# Side-chain changes in a minibinder against a nodulation protein

The target is a nodulation protein from Rhizobiaceae.

Target sequence: MDEDATAAISRFPDRSRAIRDLMAHNDGFRDMCSDLAVAEAELQKWRTSADPRRDRRIDEYLVLVEELAVEIANTLDAAAVVPFPKR

Starting binder sequence: MSEEERLRKREKAIPALGSIKLGMEAKLNRIGREAREKGLSDEEVEEAVEKVVSKALADMEEAIEAAQ

In silico complex, binder last:
Amino acid sequence: MDEDATAAISRFPDRSRAIRDLMAHNDGFRDMCSDLAVAEAELQKWRTSADPRRDRRIDEYLVLVEELAVEIANTLDAAAVVPFPKR
Amino acid sequence: MSEEERLRKREKAIPALGSIKLGMEAKLNRIGREAREKGLSDEEVEEAVEKVVSKALADMEEAIEAAQ
Repeated sequence: MDEDATAAISRFPDRSRAIRDLMAHNDGFRDMCSDLAVAEAELQKWRTSADPRRDRRIDEYLVLVEELAVEIANTLDAAAVVPFPKR
Repeated sequence: MSEEERLRKREKAIPALGSIKLGMEAKLNRIGREAREKGLSDEEVEEAVEKVVSKALADMEEAIEAAQ
């Protein structure tokens, strides 16, 4: 089971097969999913932190998580549109 | 300053520095992917990287100062 895919599948549960398929063949997509998992873990760390700068860190990680989620969604959408190579 | 206070201050800064580094790395990875997909010029890549690194360095400096 792809542990790196868990964060992406949690965000796009109805696209889990497409996510797994892309992770098997696309190194860049695997990096996106890994980065999302890291960003979400750091976000949760800051949500429970007593650090006085936590709110700023939370806001910054929320932006990063959303940007990664959009990038993942765009990659999934692009993969779904690719035509068959043969005529 | 006692050894315990010095260790406590160092321990407070380390998690923030690590988190700032991880965020910087994710943003740099996104720049690399965007450059390949959209054909960004060297100048566009350099500008984007400089903004991300400069912000991360400023955040790290702030975190170090707050831990003192």

All structures and binding outcomes described here are computed predictions, not measurements.

Round 1. In the computational screen, S19N is predicted to weaken binding greatly. In the binder's first helix, S19 hydrogen-bonds to target E42, W46 and Y61 and rests against the W46 ring. With asparagine, the binder adopts a different pose, in which residue 19 lies against target L64. The longer amide probably cannot fit where the small hydroxyl does, and serine is retained.

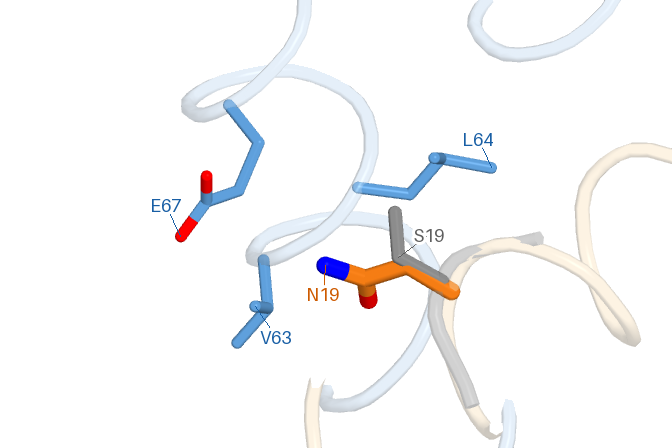
S19N near target V63, L64 and E67, with the old binder laid onto the new pose (old side chain gray, new one orange, target residues blue). Dashes in these pictures mark polar contacts in a single prediction; the text counts only contacts that most of the models share.

Round 2. In brief, the prediction for I20K is much worse. Binder I20, in the first helix, lies against target R57, whereas the lysine variant cannot be placed reliably on the target. Isoleucine can cover the hydrocarbon part of an arginine side chain, while lysine would probably bring two positive charges together. The change is dropped.

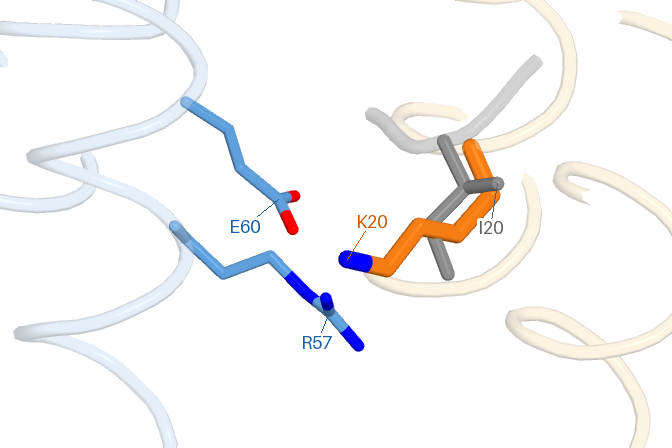
I20K laid onto the earlier pose, with target R57 and E60.

Round 3. The predicted effect of R30K is roughly neutral for binding. R30, farther along the binder's first helix, contacts target E67 and L68 and forms salt bridges with E67 and E71. Lysine keeps only the bridge to E71, which suggests that a positive charge near this acidic patch is sufficient in this design. The starting sequence remains the best design so far.

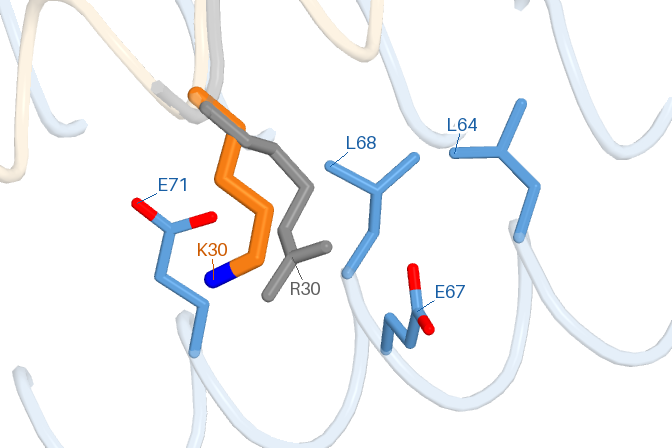
R30K with target L64, E67, L68 and E71.

Round 4. Following R33E, the binder is expected to bind the target far more weakly. Its first-helix R33 rests on target G28 and M32 and forms salt bridges with D35 and E71. The variant sits differently, with E33 paired with target K45 and close to the like-charged E42. Repulsion from D35 and E71 plausibly adds to the cost of losing the arginine contacts, and R33 stays.

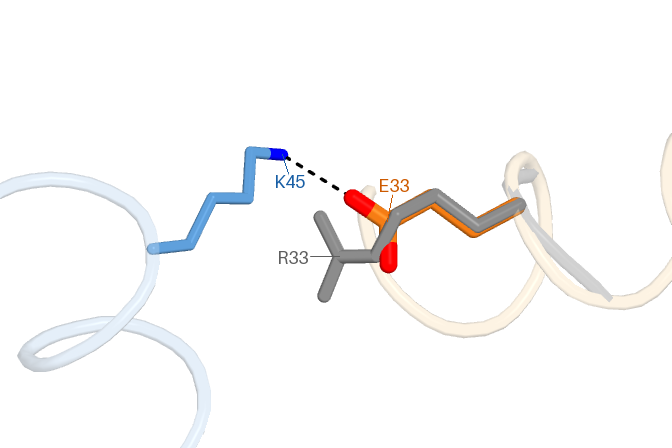
R33E with target K45, the old binder laid onto the new pose.

Round 5. Predicted affinity following R33M falls sharply relative to the best design so far. Methionine could in principle preserve the nonpolar contacts with target G28 and M32, but it cannot form salt bridges with D35 and E71, and no dependable pose emerges. Together with round 4, this suggests that binder position 33 needs its positive charge. The change is discarded.

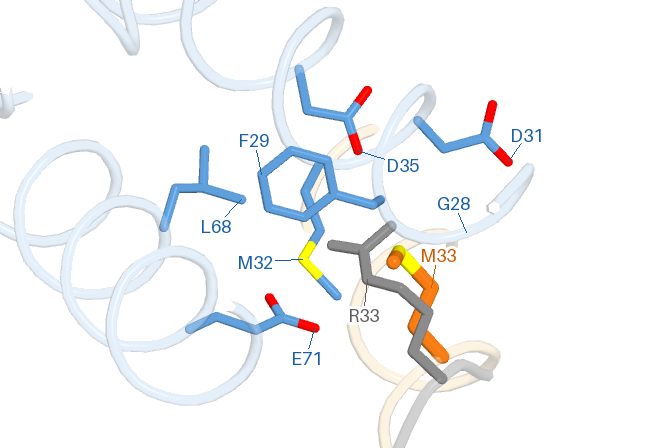
R33M laid onto the earlier pose, with target residues including G28, M32, D35 and E71.

Round 6. The screen predicts that R30Q weakens binding greatly. Glutamine is polar but uncharged, so it cannot replace the arginine's salt bridges to target E67 and E71, and the binder's placement becomes uncertain. Since lysine is tolerated, this version of the binder appears to depend on a positive charge at position 30. Arginine is kept.

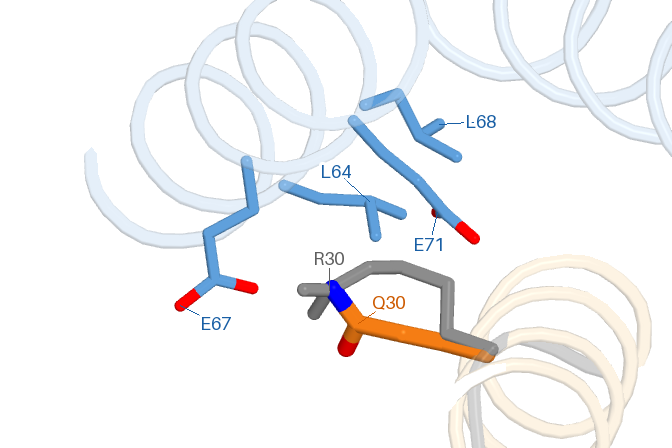
R30Q laid onto the earlier pose, with target L64, E67, L68 and E71.

Round 7. Put simply, A66K is predicted to be far worse. A66, near the end of the binder's second helix, only grazes target R53, and the variant has no well-defined pose. A long, positive side chain might crowd or repel that arginine, although the slight original contact offers little evidence. Alanine remains.

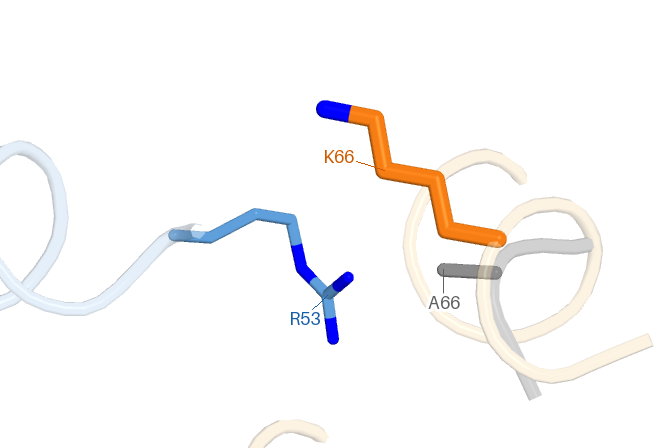
A66K laid onto the earlier pose, with target R53.

Round 8. For K12F, the computed effect is favorable for binding. K12, in the binder's first helix, has no stable contact with the target, whereas phenylalanine lies against the target loop formed by A50, D51 and P52. The ring probably extends the interface by covering a surface that lysine leaves unused. K12F is carried forward.

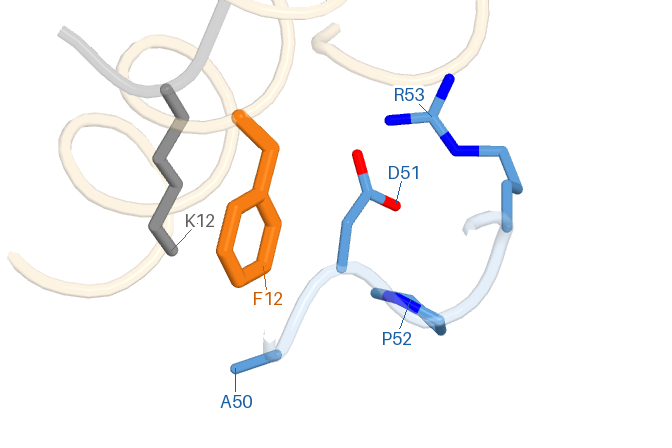
K12F with target A50, D51, P52 and R53.

Round 9. Following G23R, the binder is predicted to hold the target much more weakly. G23, in the binder's first helix, makes a backbone hydrogen bond to target Y61. Arginine contacts target D35 and L64 and forms a salt bridge with D35, but in an altered pose. Glycine probably allows a close approach to Y61 that a bulky side chain prevents, and it is retained.

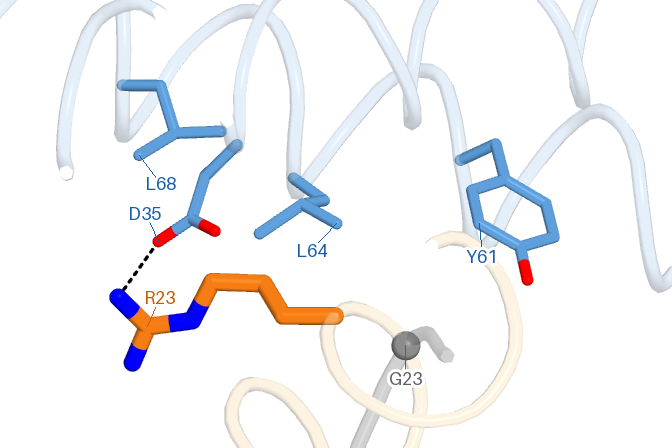
G23R with target D35, Y61, L64 and L68.

Round 10. Modelled affinity following P15D increases over that of the best design so far. At this position in the binder's first helix, both proline and aspartate only brush target K45 and W46, so the contacts do not explain the gain. Removing a proline may regularize the helix, and a negative charge may suit the nearby K45. P15D is kept alongside K12F.

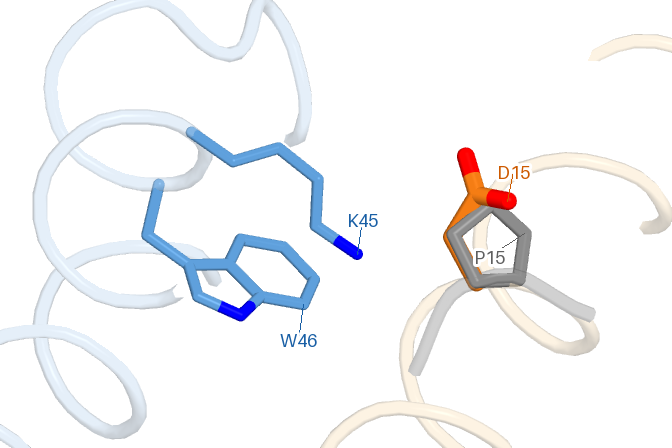
P15D with target K45 and W46.

Round 11. In the screen, F12I is predicted to weaken binding. Binder F12 spans target A50, D51 and P52, while isoleucine reaches only D51. The smaller, branched side chain covers less of the loop, which may account for the loss in this version of the binder. Phenylalanine stays.

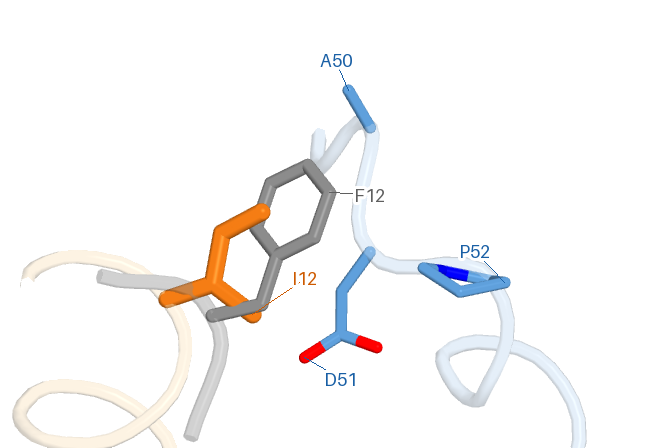
F12I with target A50, D51 and P52.

Round 12. The short verdict on R30Q, now applied to the K12F+P15D design, is much worse predicted binding. Binder R30 still forms salt bridges with target E67 and E71, and the glutamine variant again lacks a reliable pose. The gains at binder positions 12 and 15 apparently do not offset the loss of these contacts, and the change is dropped.

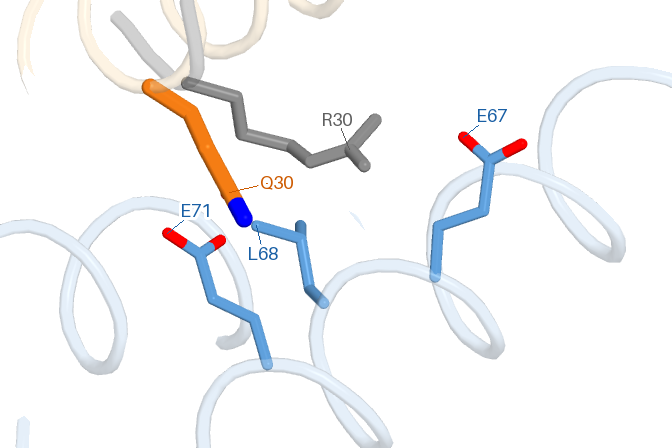
R30Q laid onto the earlier pose, with target E67, L68 and E71.

Round 13. The predicted effect of A26L is favorable for binding. In the binder's first helix, A26 touches target D35 and L64. Leucine keeps both contacts and also reaches V38 and A39, probably filling a largely nonpolar space between the target helices. Elsewhere, binder K27 gains a salt bridge with target E60, while binder A16 loses contact with target W46. The best design so far becomes K12F+P15D+A26L.

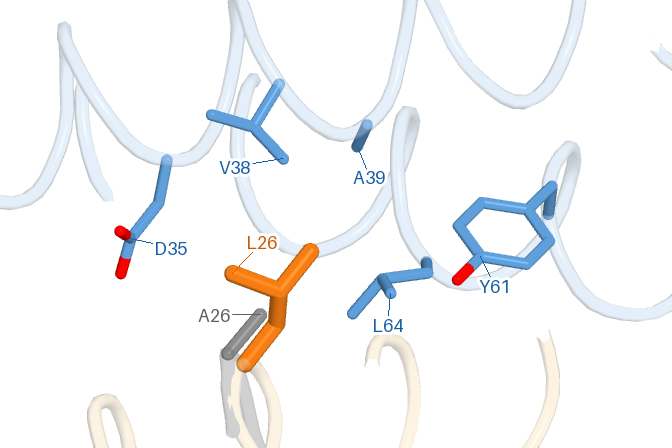
A26L with target D35, V38, A39, Y61 and L64.

Round 14. Following R30Q in this new background, the binder is expected to bind about as strongly as before. Glutamine loses the salt bridges to target E67 and E71 and only skims that patch, while binder K27 gains a contact with target L64. Only A26L separates this variant from that of round 12, so the leucine appears to make the interface less dependent on R30. With no gain, arginine is retained.

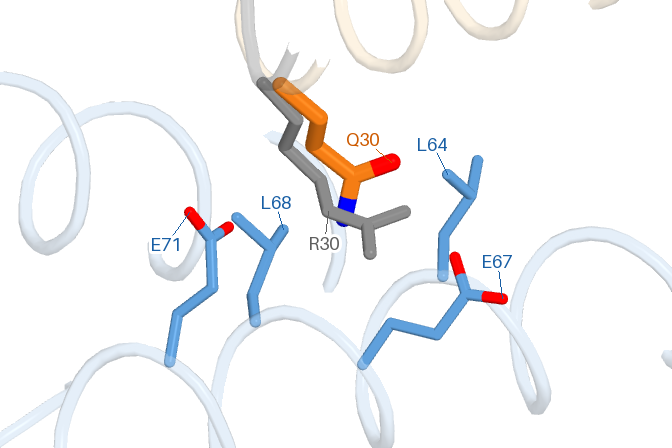
R30Q with target L64, E67, L68 and E71.

Round 15. Predicted affinity following R8E stays near that of the best design so far. Neither arginine nor glutamate at this early position in the binder's first helix makes a lasting contact with the target. The charge reversal is probably tolerated because the site lies outside the interface. It is not carried forward.

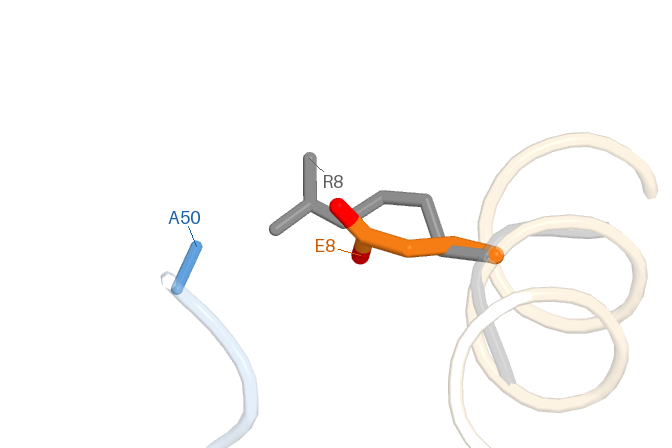
R8E with target A50.

Round 16. The screen predicts that F12Y leaves binding essentially unchanged. Tyrosine preserves the ring's contacts with target A50, D51 and P52 and adds a hydrogen bond to the A50 backbone. That bond may do little more than replace one to water, which would explain the lack of benefit. The binder keeps F12.

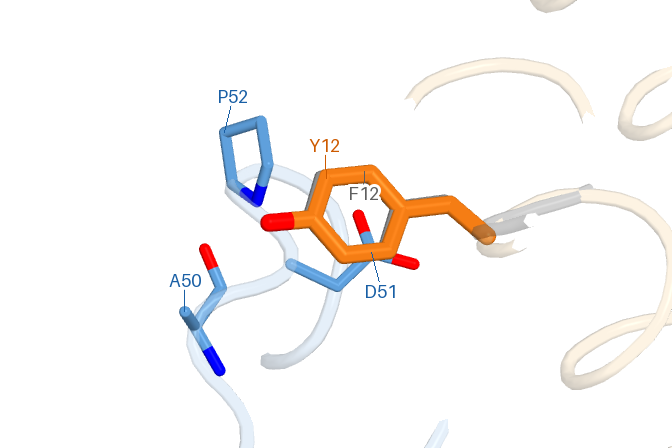
F12Y with target A50, D51 and P52.

Round 17. In a word, the prediction for F12Q is neutral. Glutamine touches only target D51, giving up the ring's contacts with A50 and P52. Isoleucine does the same in round 11 yet fares worse, so loop coverage alone does not explain these results. A polar side chain may suit the loop better than isoleucine, or binder L26 may now cushion the loss. F12 is again retained.

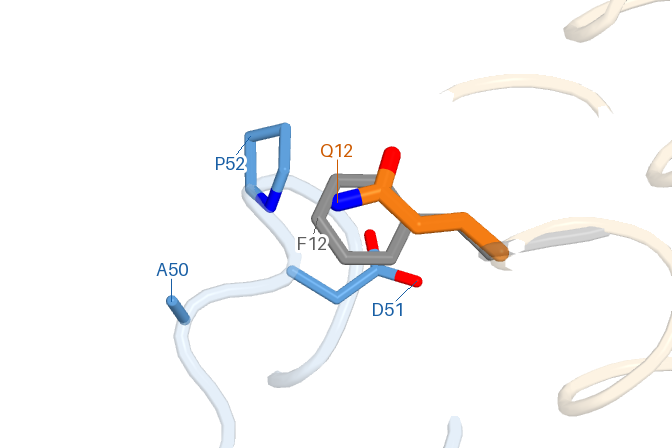
F12Q with target A50, D51 and P52.

Round 18. For L26N, the computed effect is strongly unfavorable for binding. Asparagine contacts target D35 and hydrogen-bonds to its backbone, but loses the leucine's contacts with V38, A39 and L64. Binder K27 also trades its salt bridge with target E60 for a contact with L64. The new hydrogen bond appears to be a poor substitute for nonpolar packing, and leucine stays.

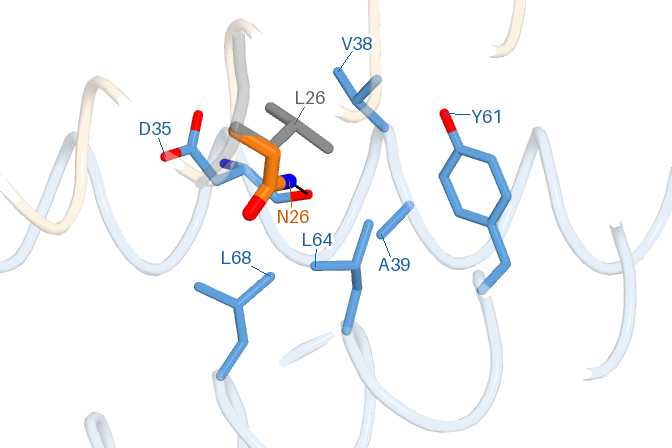
L26N with target D35, V38, A39, Y61, L64 and L68.

The best design overall is K12F+P15D+A26L. It has a confidently modelled interface and is predicted to bind far better than the starting design.

Final binder sequence: MSEEERLRKREFAIDALGSIKLGMELKLNRIGREAREKGLSDEEVEEAVEKVVSKALADMEEAIEAAQ

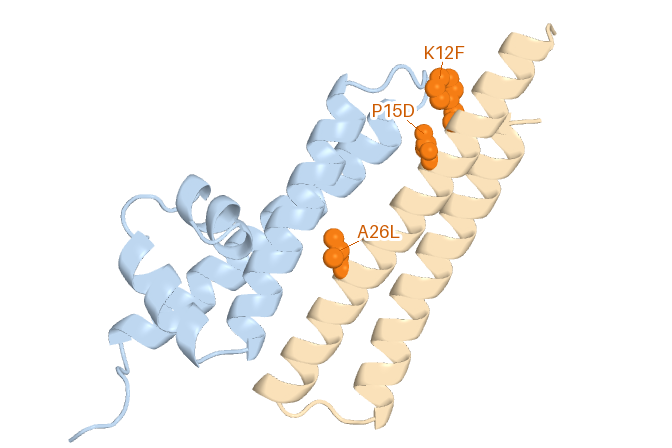
The final complex, with the target pale blue, the binder pale orange and the side chains of K12F+P15D+A26L as orange spheres.

Against this target, the predictions favor a binder whose first helix carries most of the interface. Its middle needs small residues: serine at 19 to hydrogen-bond with target E42, W46 and Y61, and glycine at 23 to approach Y61. Nonpolar side chains are preferred nearby, with isoleucine at 20 against target R57 and leucine at 26 against V38, A39 and L64. Arginine at binder position 33 pairs with target D35 and E71. Arginine or lysine at 30 suits the same acidic region, although that charge matters less once L26 is present.

Earlier in the binder helix, the predictions favor aspartate over proline at 15, and phenylalanine or tyrosine at 12 against the target's A50 to P52 loop, with glutamine comparable in the final background. They argue against lysine at binder positions 20 and 66, which face target arginines, and against enlarging 19 or 23, making 26 polar, or removing the positive charge at 33.